Mutating a nanobody against a Rhizoctonia solani DRBM domain-containing protein

The binder covers a mixed surface on the DRBM domain-containing protein from Rhizoctonia solani, made up of helical residues, a tryptophan on a strand and the surrounding loops. It is a nanobody of 124 residues, numbered sequentially along the chain, as is the target. All structures and outcomes here are computed predictions that no experiment has checked.

Target sequence: MPLSPIFTRVYTPERNSEYKDQLQIWCDRMKIGHIGFRTIKTEYRDDYGHVLFQAVPIFPHIIYIDRSGRGQYNNDALVELTDSSVVGWATSKRQAEETAAALLLTSRWYCPSTGL

Starting binder: QVQLQESGGGLVQAGESLRLSCAASGGTSFGYYMGWFRQAPGKEREFVASIDVFGEPSYAMDFVKGRFTISRDNSKNTLYLQMNSLKPEDTAVYYCAAAHIPLSRTRPEYYDYWGQGTQVTVSS

The two are predicted to dock like this:
Amino acid sequence: MPLSPIFTRVYTPERNSEYKDQLQIWCDRMKIGHIGFRTIKTEYRDDYGHVLFQAVPIFPHIIYIDRSGRGQYNNDALVELTDSSVVGWATSKRQAEETAAALLLTSRWYCPSTGL
Amino acid sequence: QVQLQESGGGLVQAGESLRLSCAASGGTSFGYYMGWFRQAPGKEREFVASIDVFGEPSYAMDFVKGRFTISRDNSKNTLYLQMNSLKPEDTAVYYCAAAHIPLSRTRPEYYDYWGQGTQVTVSS
Repeated sequence: MPLSPIFTRVYTPERNSEYKDQLQIWCDRMKIGHIGFRTIKTEYRDDYGHVLFQAVPIFPHIIYIDRSGRGQYNNDALVELTDSSVVGWATSKRQAEETAAALLLTSRWYCPSTGL
Repeated sequence: QVQLQESGGGLVQAGESLRLSCAASGGTSFGYYMGWFRQAPGKEREFVASIDVFGEPSYAMDFVKGRFTISRDNSKNTLYLQMNSLKPEDTAVYYCAAAHIPLSRTRPEYYDYWGQGTQVTVSS
């Protein structure tokens, strides 16, 4: 099984870039399926009274990730990530998924750093 | 679970600078908001600055004019507060905090994870 490209730095996307699109690029480089989300409207509201949406990533089970950022993922064993540090929140479904993608791409555990 | 540890506090004279650091460990991410709060003796803990997952900072209104700068280094999983032109009224314990659900950027009761604090003392 070919190894994915080596990535050594935390991804820092440009402003106005679509984080979901960048996550899909990462998935293509890792040779895994594109990450989905379970996105719902919640009863939580922000400081301004806007209803918050929650996007939970649907992510392949991680077998390991080495120090070079290479990982092995079981694409046949998808799990909902209940780790609150990568659950996306925003005032719309689309933005909640963007937030979750941003959290995943900047995470050291799920999407180890890339040169993006 | 996320563990937060502040460093960089100390005694300085008015007009000097300090840089506070906050290292996160035990978890995978700070989450949506990473922030600094401070508490002077006999006062309520107050918001100083935060940075969100997108790198967007926000400051308490009286800091908007550039004495303090918040930043993060994702490769080190570390949050910074650069404090310039320090005044005796900046004397406080400074706390690092994180919120995984963005219910409020500025209210400490909506931050779930806290460091133990670092003392900053500014003499005249």

At the start, the binder's CDR1 lies near target D83, S85 and W109, its CDR2 rests on the helix bearing target T99 and A102, and its CDR3 reaches target Y44, D47, S84 and W89. Mutations always refer to the binder. Each candidate is built from, and compared with, the best design so far, called the reference.

1. I101K and R107N both alter CDR3, where I101 packs against target W89 and R107 only grazes target D47. The binder is predicted to gain affinity over the starting design, and this candidate becomes the reference. K101 keeps W89 and also reaches target Y44, while N107 has no lasting contact and binder T28 stops packing on target W109 and Y110. Lysine's long aliphatic stem may suit the aromatic rings, but the two mutations cannot be separated here.

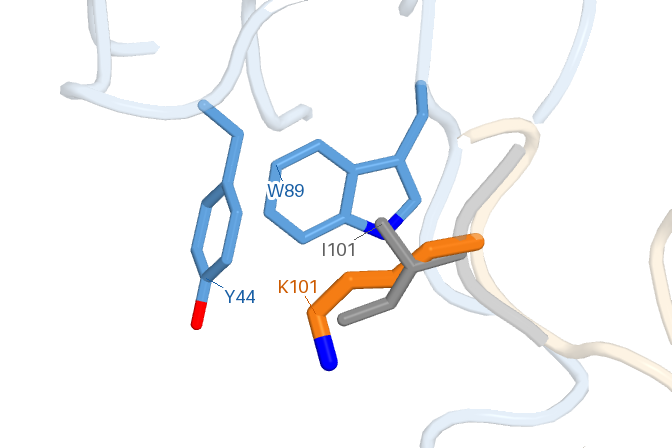
I101K beside target Y44 and W89, with the old side chain gray, the new one orange and target residues blue. Each close-up shows one of several predicted models, with close polar atoms joined by dashes; a bond that most other predictions lack is treated as absent in the text.

2. G31V adds a side chain in CDR1, where glycine brushes target S85 and L103, and L103F enlarges the binder's CDR3 leucine, which rests on target Y44. The pair is a large predicted loss for binding. No reliable complex emerges, so new contacts are unknown. Either larger residue could crowd its site.

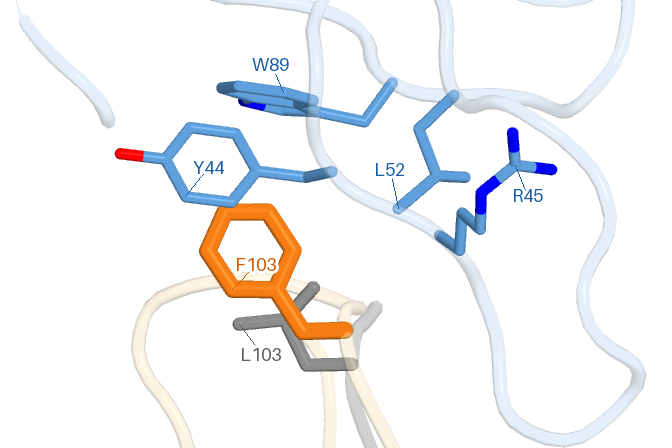
L103F with target Y44, R45, L52 and W89.

3. G27Q replaces a CDR1 glycine that skims target W109, and P57T replaces a CDR2 proline with no stable target contact. Predicted binding is about the same, and the reference stays. Q27 now lies against W109, T57 remains uninvolved, and binder L103 leaves target Y44. The contact gained may offset the one lost, or both may matter little.

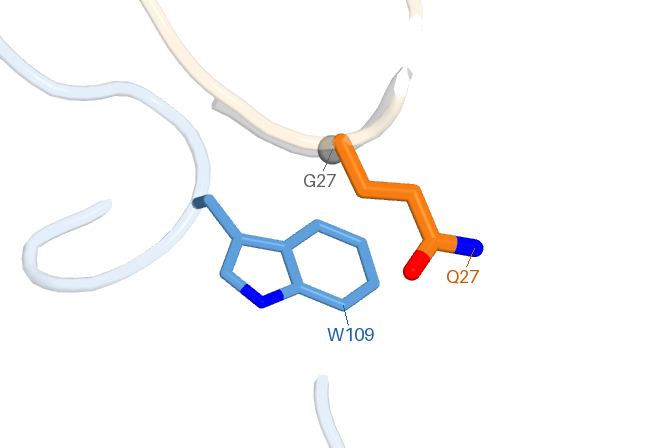
G27Q next to target W109.

4. G27P and S29Y change CDR1 residues that lightly touch target W109 and S85, respectively. Under these mutations, modelled binding is much worse. The binder cannot be placed on the target with confidence. Proline restricts the backbone and tyrosine needs far more room than serine, so either might distort the loop.

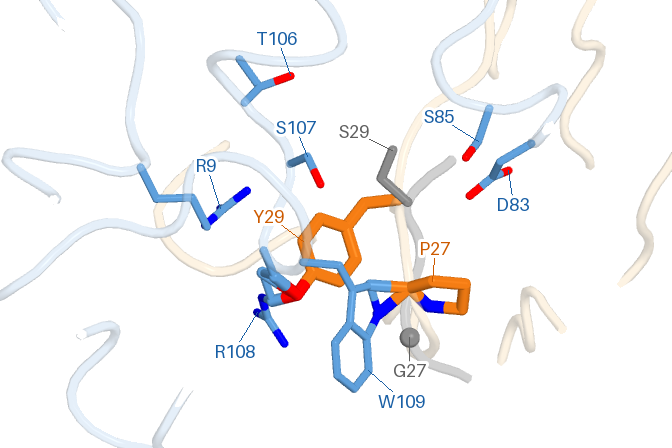
G27P and S29Y near target D83, S85, R108 and W109.

5. S29N alters the serine at the edge of target S85. It comes with K101L, where lysine contacts target Y44 and W89, and L103K, where leucine contacts Y44. With these swaps the nanobody is expected to be a far weaker binder, and its position becomes uncertain. Moving the charge along CDR3 may spoil the fit against the aromatic patch, though S29N could also contribute.

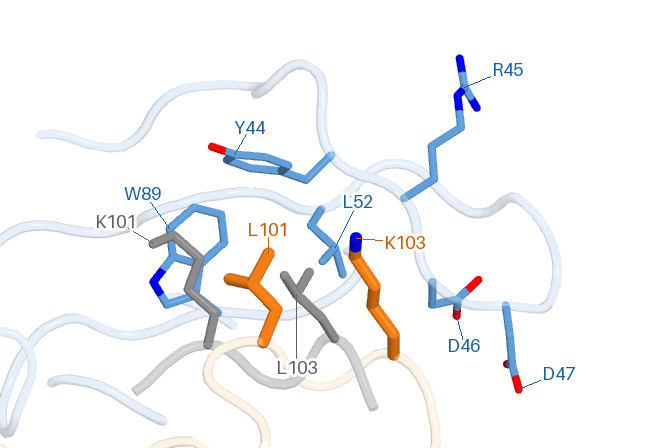
L103K and K101L with target Y44, D47, L52 and W89.

6. S29N, again beside target S85, is paired with H100Y in CDR3. The histidine packs against target S84 and S85 and hydrogen bonds to S84 and the S85 backbone. Predicted binding deteriorates sharply. Y100 still touches S84 but forms neither bond, and N29 settles against S85. Binder P102 picks up target L52, while binder V53 loses target A102. The missing hydrogen bonds are a plausible cause, since tyrosine holds its polar group in a different place.

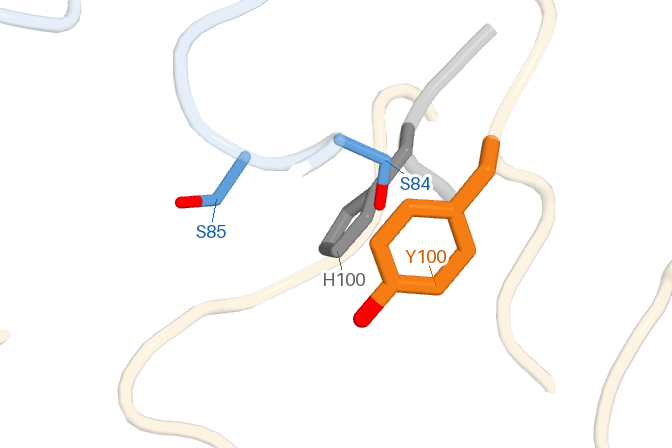
H100Y at target S84 and S85.

7. F54K replaces the CDR2 phenylalanine that sits on target Y19, T99 and A102, and H100Q replaces the histidine bonded to target S84 and S85. The model shows a large loss in affinity relative to the reference and gives no dependable binding geometry. Lysine is probably a poor substitute for a ring on this largely nonpolar patch, and glutamine may not reproduce histidine's bonds.

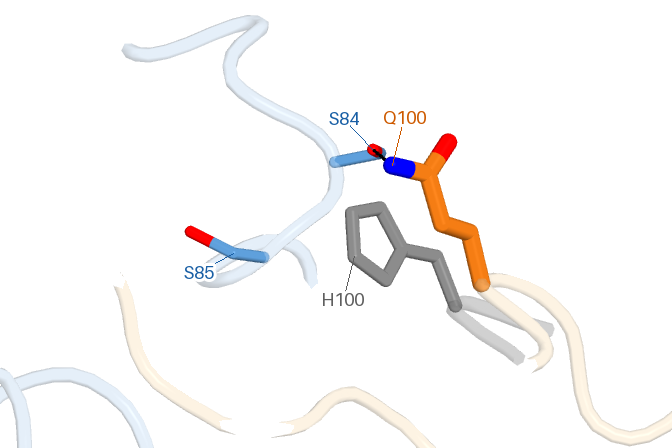
H100Q at target S84 and S85.

8. F54L and L103I are hydrophobic exchanges, at the ring covering target Y19, T99 and A102 and the leucine touching target Y44. Together they are a large computed loss for binding. I103 keeps Y44 and makes a backbone hydrogen bond with target D47, and binder P102 gains target L52. However, L54 only grazes A102, binder V53 loses A102, and binder H100 loses its bond to the target S85 backbone. This suggests that leucine is too small to hold CDR2 against the helices, although L103I is not cleared.

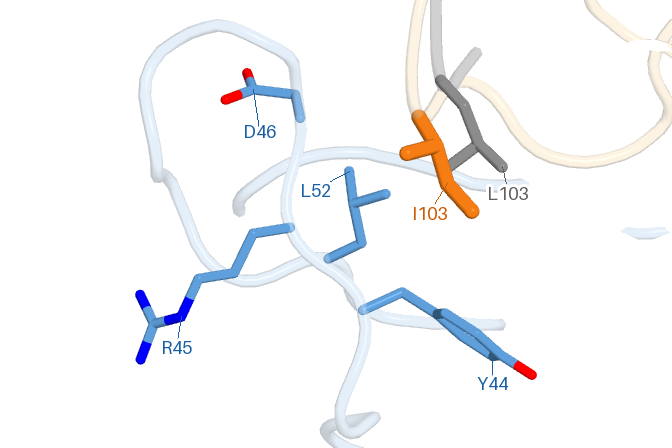
L103I with target Y44, R45, D46 and L52.

9. H100L, L103Y and S104Q rework CDR3, where the old residues bond to target S84 and S85, pack against target Y44 and brush target D47, respectively. Binding is predicted to be much weaker, with no trustworthy arrangement of the complex. Leucine's side chain cannot hydrogen bond to the serines, and the other two mutations add bulk that may not fit.

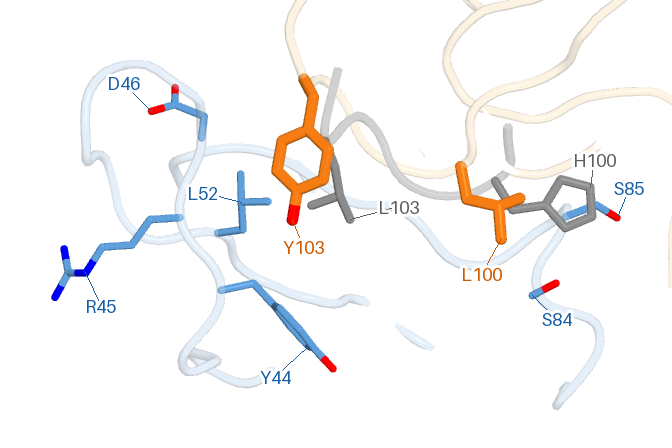
L103Y and H100L with target Y44, L52, S84 and S85.

10. G31F puts a ring where glycine skims target S85 and L103, and S104G removes a side chain that lightly touches target D47. Under this pair, expected binding is far worse, and the model cannot settle on a placement. As with G31V, lack of room at binder position 31 is one possible explanation. The extra glycine could also loosen CDR3.

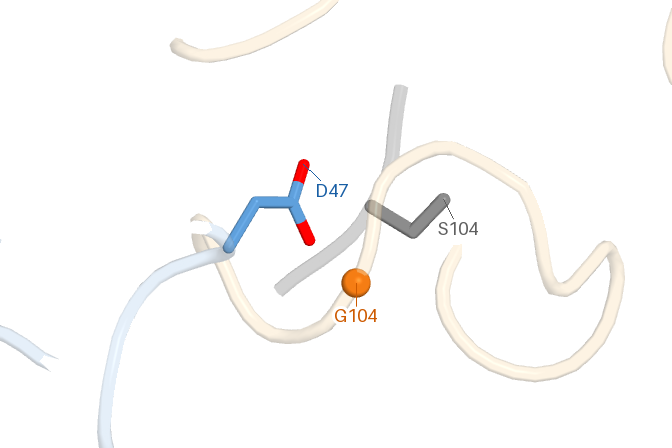
S104G beside target D47.

11. F54G strips away the ring on target Y19, T99 and A102, while P102L replaces the CDR3 proline resting on target W89. These swaps leave a much weaker binder in the prediction, without a credible bound structure. Glycine offers no side chain to pack on the helices, and losing proline may relax the loop shape that meets W89.

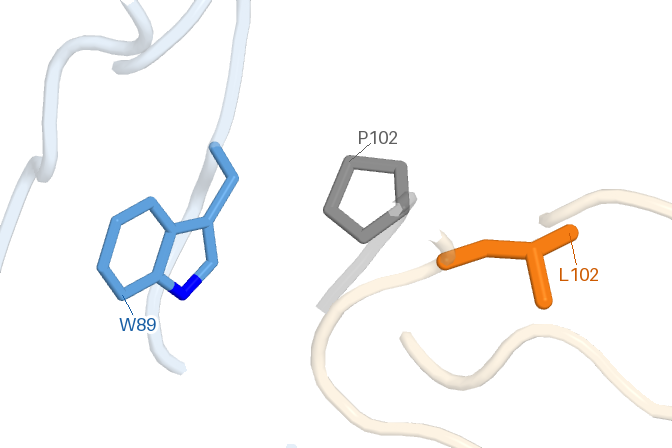
P102L, laid onto the reference's pose, beside target W89.

12. S104K and R105G change CDR3 neighbors that each make only glancing contact with target D47. Modelled binding deteriorates. K104 still only grazes D47, forming no salt bridge, and G105 has no lasting contact. Binder L103 shifts from target Y44 to D46, binder H100 loses its bond to the target S85 backbone, and binder T28 regains target W109 and Y110. A positive charge merely near an aspartate seems to be insufficient, and the loop may sit less well.

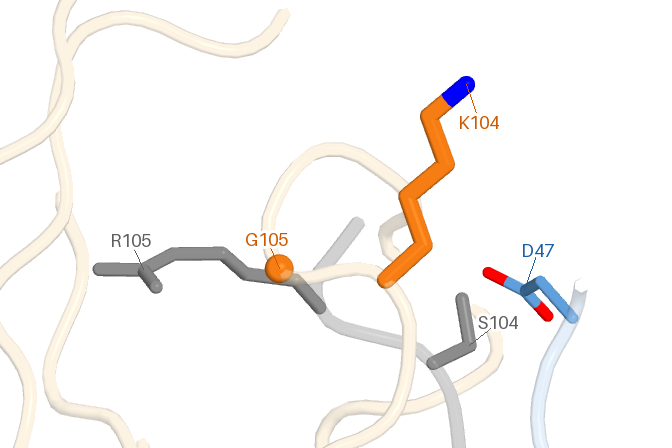
S104K and R105G near target D47.

13. G27Q, at the glycine skimming target W109, is combined with M34A, at a CDR1 methionine with no stable target contact. The binder shows a predicted gain in affinity, and both mutations enter the reference. Q27 packs against W109, while A34 stays out of the interface. Since G27Q gave no gain alongside P57T, M34A may help indirectly through the support of CDR1, but the contacts do not show how.

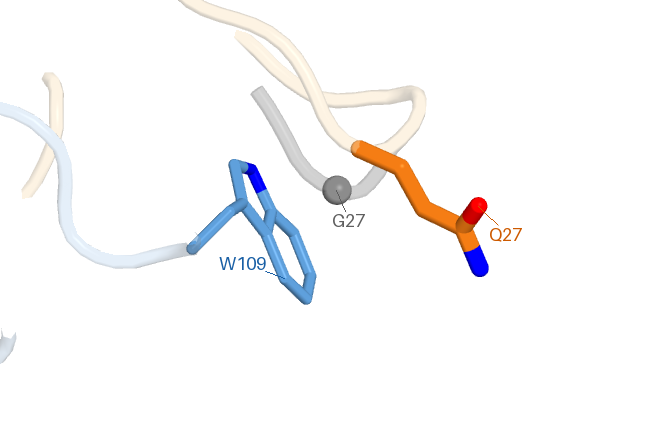
G27Q against target W109.

14. S29R and G31L enlarge CDR1 residues that lightly touch target S85, with G31 also near target L103. S104G removes a serine that, in this reference, hydrogen bonds to target D47. The set is a large predicted loss for binding, and no convincing complex forms in the model. Crowding under CDR1 and loss of the serine's hydroxyl are both possible causes.

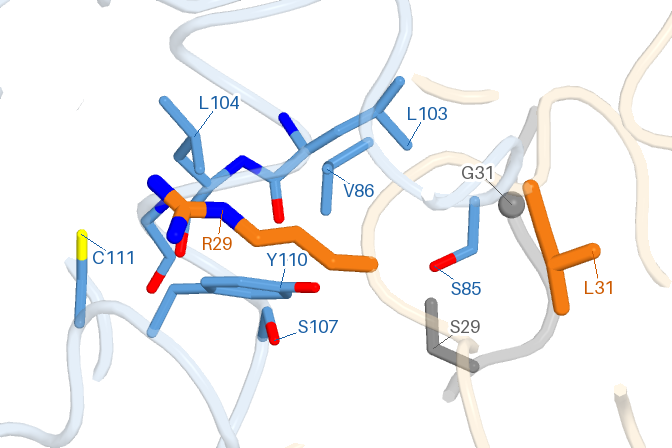
S29R and G31L, laid onto the reference's pose, near target S85, L103 and S107.

15. Q27G and K101I restore starting residues in place of the glutamine on target W109 and the lysine on target Y44 and W89. Computed binding is about the same, so the reference keeps Q27 and K101. G27 only brushes W109, and I101 holds W89 without Y44. The surrendered contacts therefore appear dispensable, which cautions against crediting the earlier gains to them.

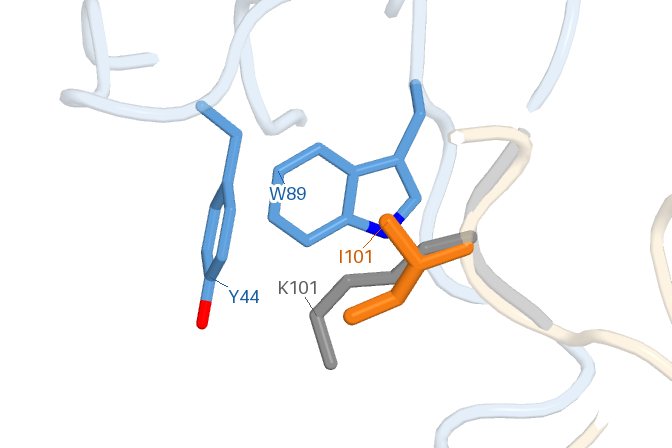
K101I with target Y44 and W89.

16. D52N and P57T alter CDR2 residues with no steady hold on the target, and H100R replaces the histidine that packs against target S84 and S85 and bonds to S84. Predicted binding is better, and all three are carried forward. R100 preserves those interactions, N52 and T57 remain uninvolved, and binder L103 moves from target Y44 to D46. Arginine is a good hydrogen bond donor, and the candidate's more positive charge may suit the nearby target aspartates. No single mutation can be credited.

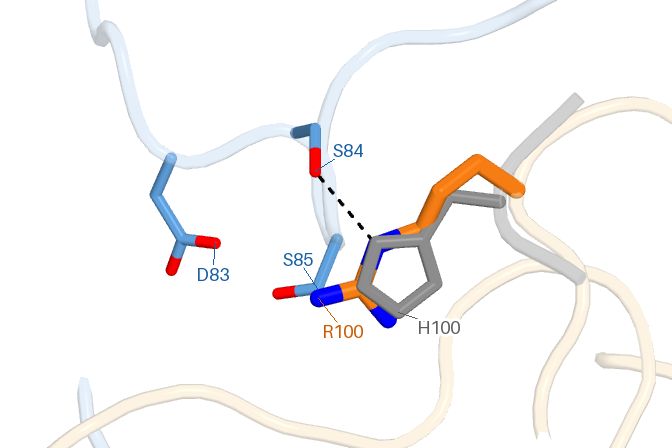
H100R with target D83, S84 and S85.

17. T28Q replaces a CDR1 threonine that hydrogen bonds to target D83 and S85 and, through its backbone, to target W109. N107R restores arginine at a CDR3 position currently without a stable contact. With these swaps the nanobody is expected to be a stronger binder, and it becomes the reference. Q28 bonds to and packs against D83, R107 forms a salt bridge with target D47, and binder framework residue N77 gains W109. Both long polar side chains engage aspartates, so either may contribute. R107 only grazed D47 at the start, suggesting that its value depends on the surrounding mutations.

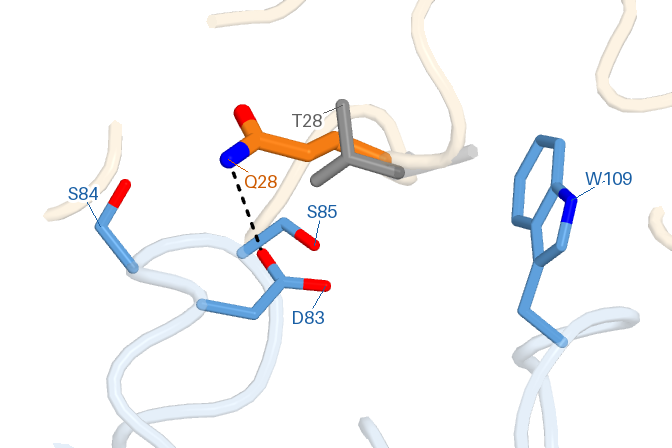
T28Q with target D83, S84, S85 and W109.

18. Q28Y replaces the glutamine bonded to target D83, and Y113S shrinks a CDR3 tyrosine that skims target S84. Computed binding deteriorates greatly. Neither new residue keeps a stable target contact, and binder N77 loses target W109. Tyrosine apparently cannot take over the bond to D83, and the loss of Y113 may also leave CDR3 less well supported.

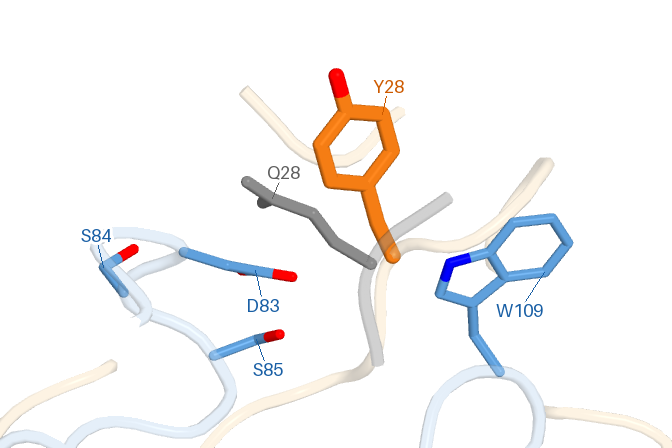
Q28Y near target D83, S84, S85 and W109.

19. Q28N shortens the amide side chain bonded to target D83, and Y110K replaces a binder CDR3 tyrosine that hydrogen bonds to target D47. The prediction is a loss in affinity relative to the reference. N28 only brushes D83 and target S85, K110 makes no lasting contact, and binder N77 leaves target W109. Binder Q27 gains a hydrogen bond to W109 and binder S29 one to the S85 backbone, but these seem not to compensate for losing the bonds to the aspartates.

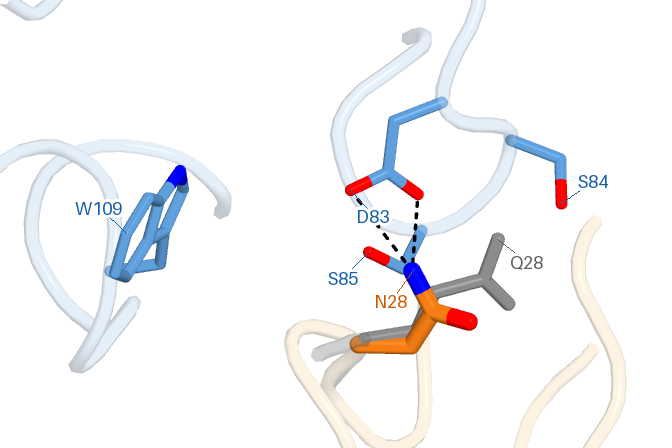
Q28N near target D83, S84, S85 and W109.

The best design is candidate 17, which has a confidently modelled interface and is predicted to bind far better than the start. It carries G27Q, T28Q, M34A, D52N, P57T, H100R and I101K, with position 107 back to arginine.

Final binder: QVQLQESGGGLVQAGESLRLSCAASGQQSFGYYAGWFRQAPGKEREFVASINVFGETSYAMDFVKGRFTISRDNSKNTLYLQMNSLKPEDTAVYYCAAARKPLSRTRPEYYDYWGQGTQVTVSS

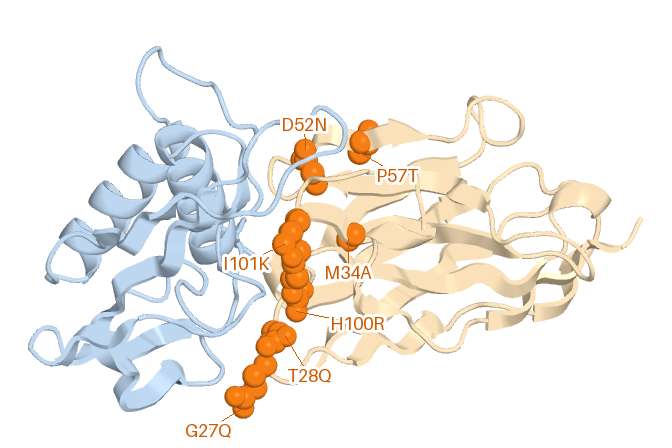
The whole final complex, with the target pale blue, the binder pale orange and side chains that differ from the start as orange spheres.

For this target, the predictions favor a binder with nonpolar packing on the helices and well-placed hydrogen bond donors at the loops. Binder F54 supplies an aromatic ring for target Y19, T99 and A102, with V53 beside it on target A102 and L103. In CDR3, P102 and the stem of K101 cover target W89, where isoleucine at 101 also serves, and binder L103 fits against target D46 and L52. Target S84 is best met by arginine or histidine at binder position 100, target D83 by glutamine at 28 (or threonine in earlier references), and target D47 by binder R107 and Y110.

The predictions weigh against enlarging binder S29 or G31, replacing F54, P102, L103 or S104, or giving up the bonds to the target's aspartates. Because every candidate combines mutations, these warnings describe patterns and do not establish the effect of any one residue.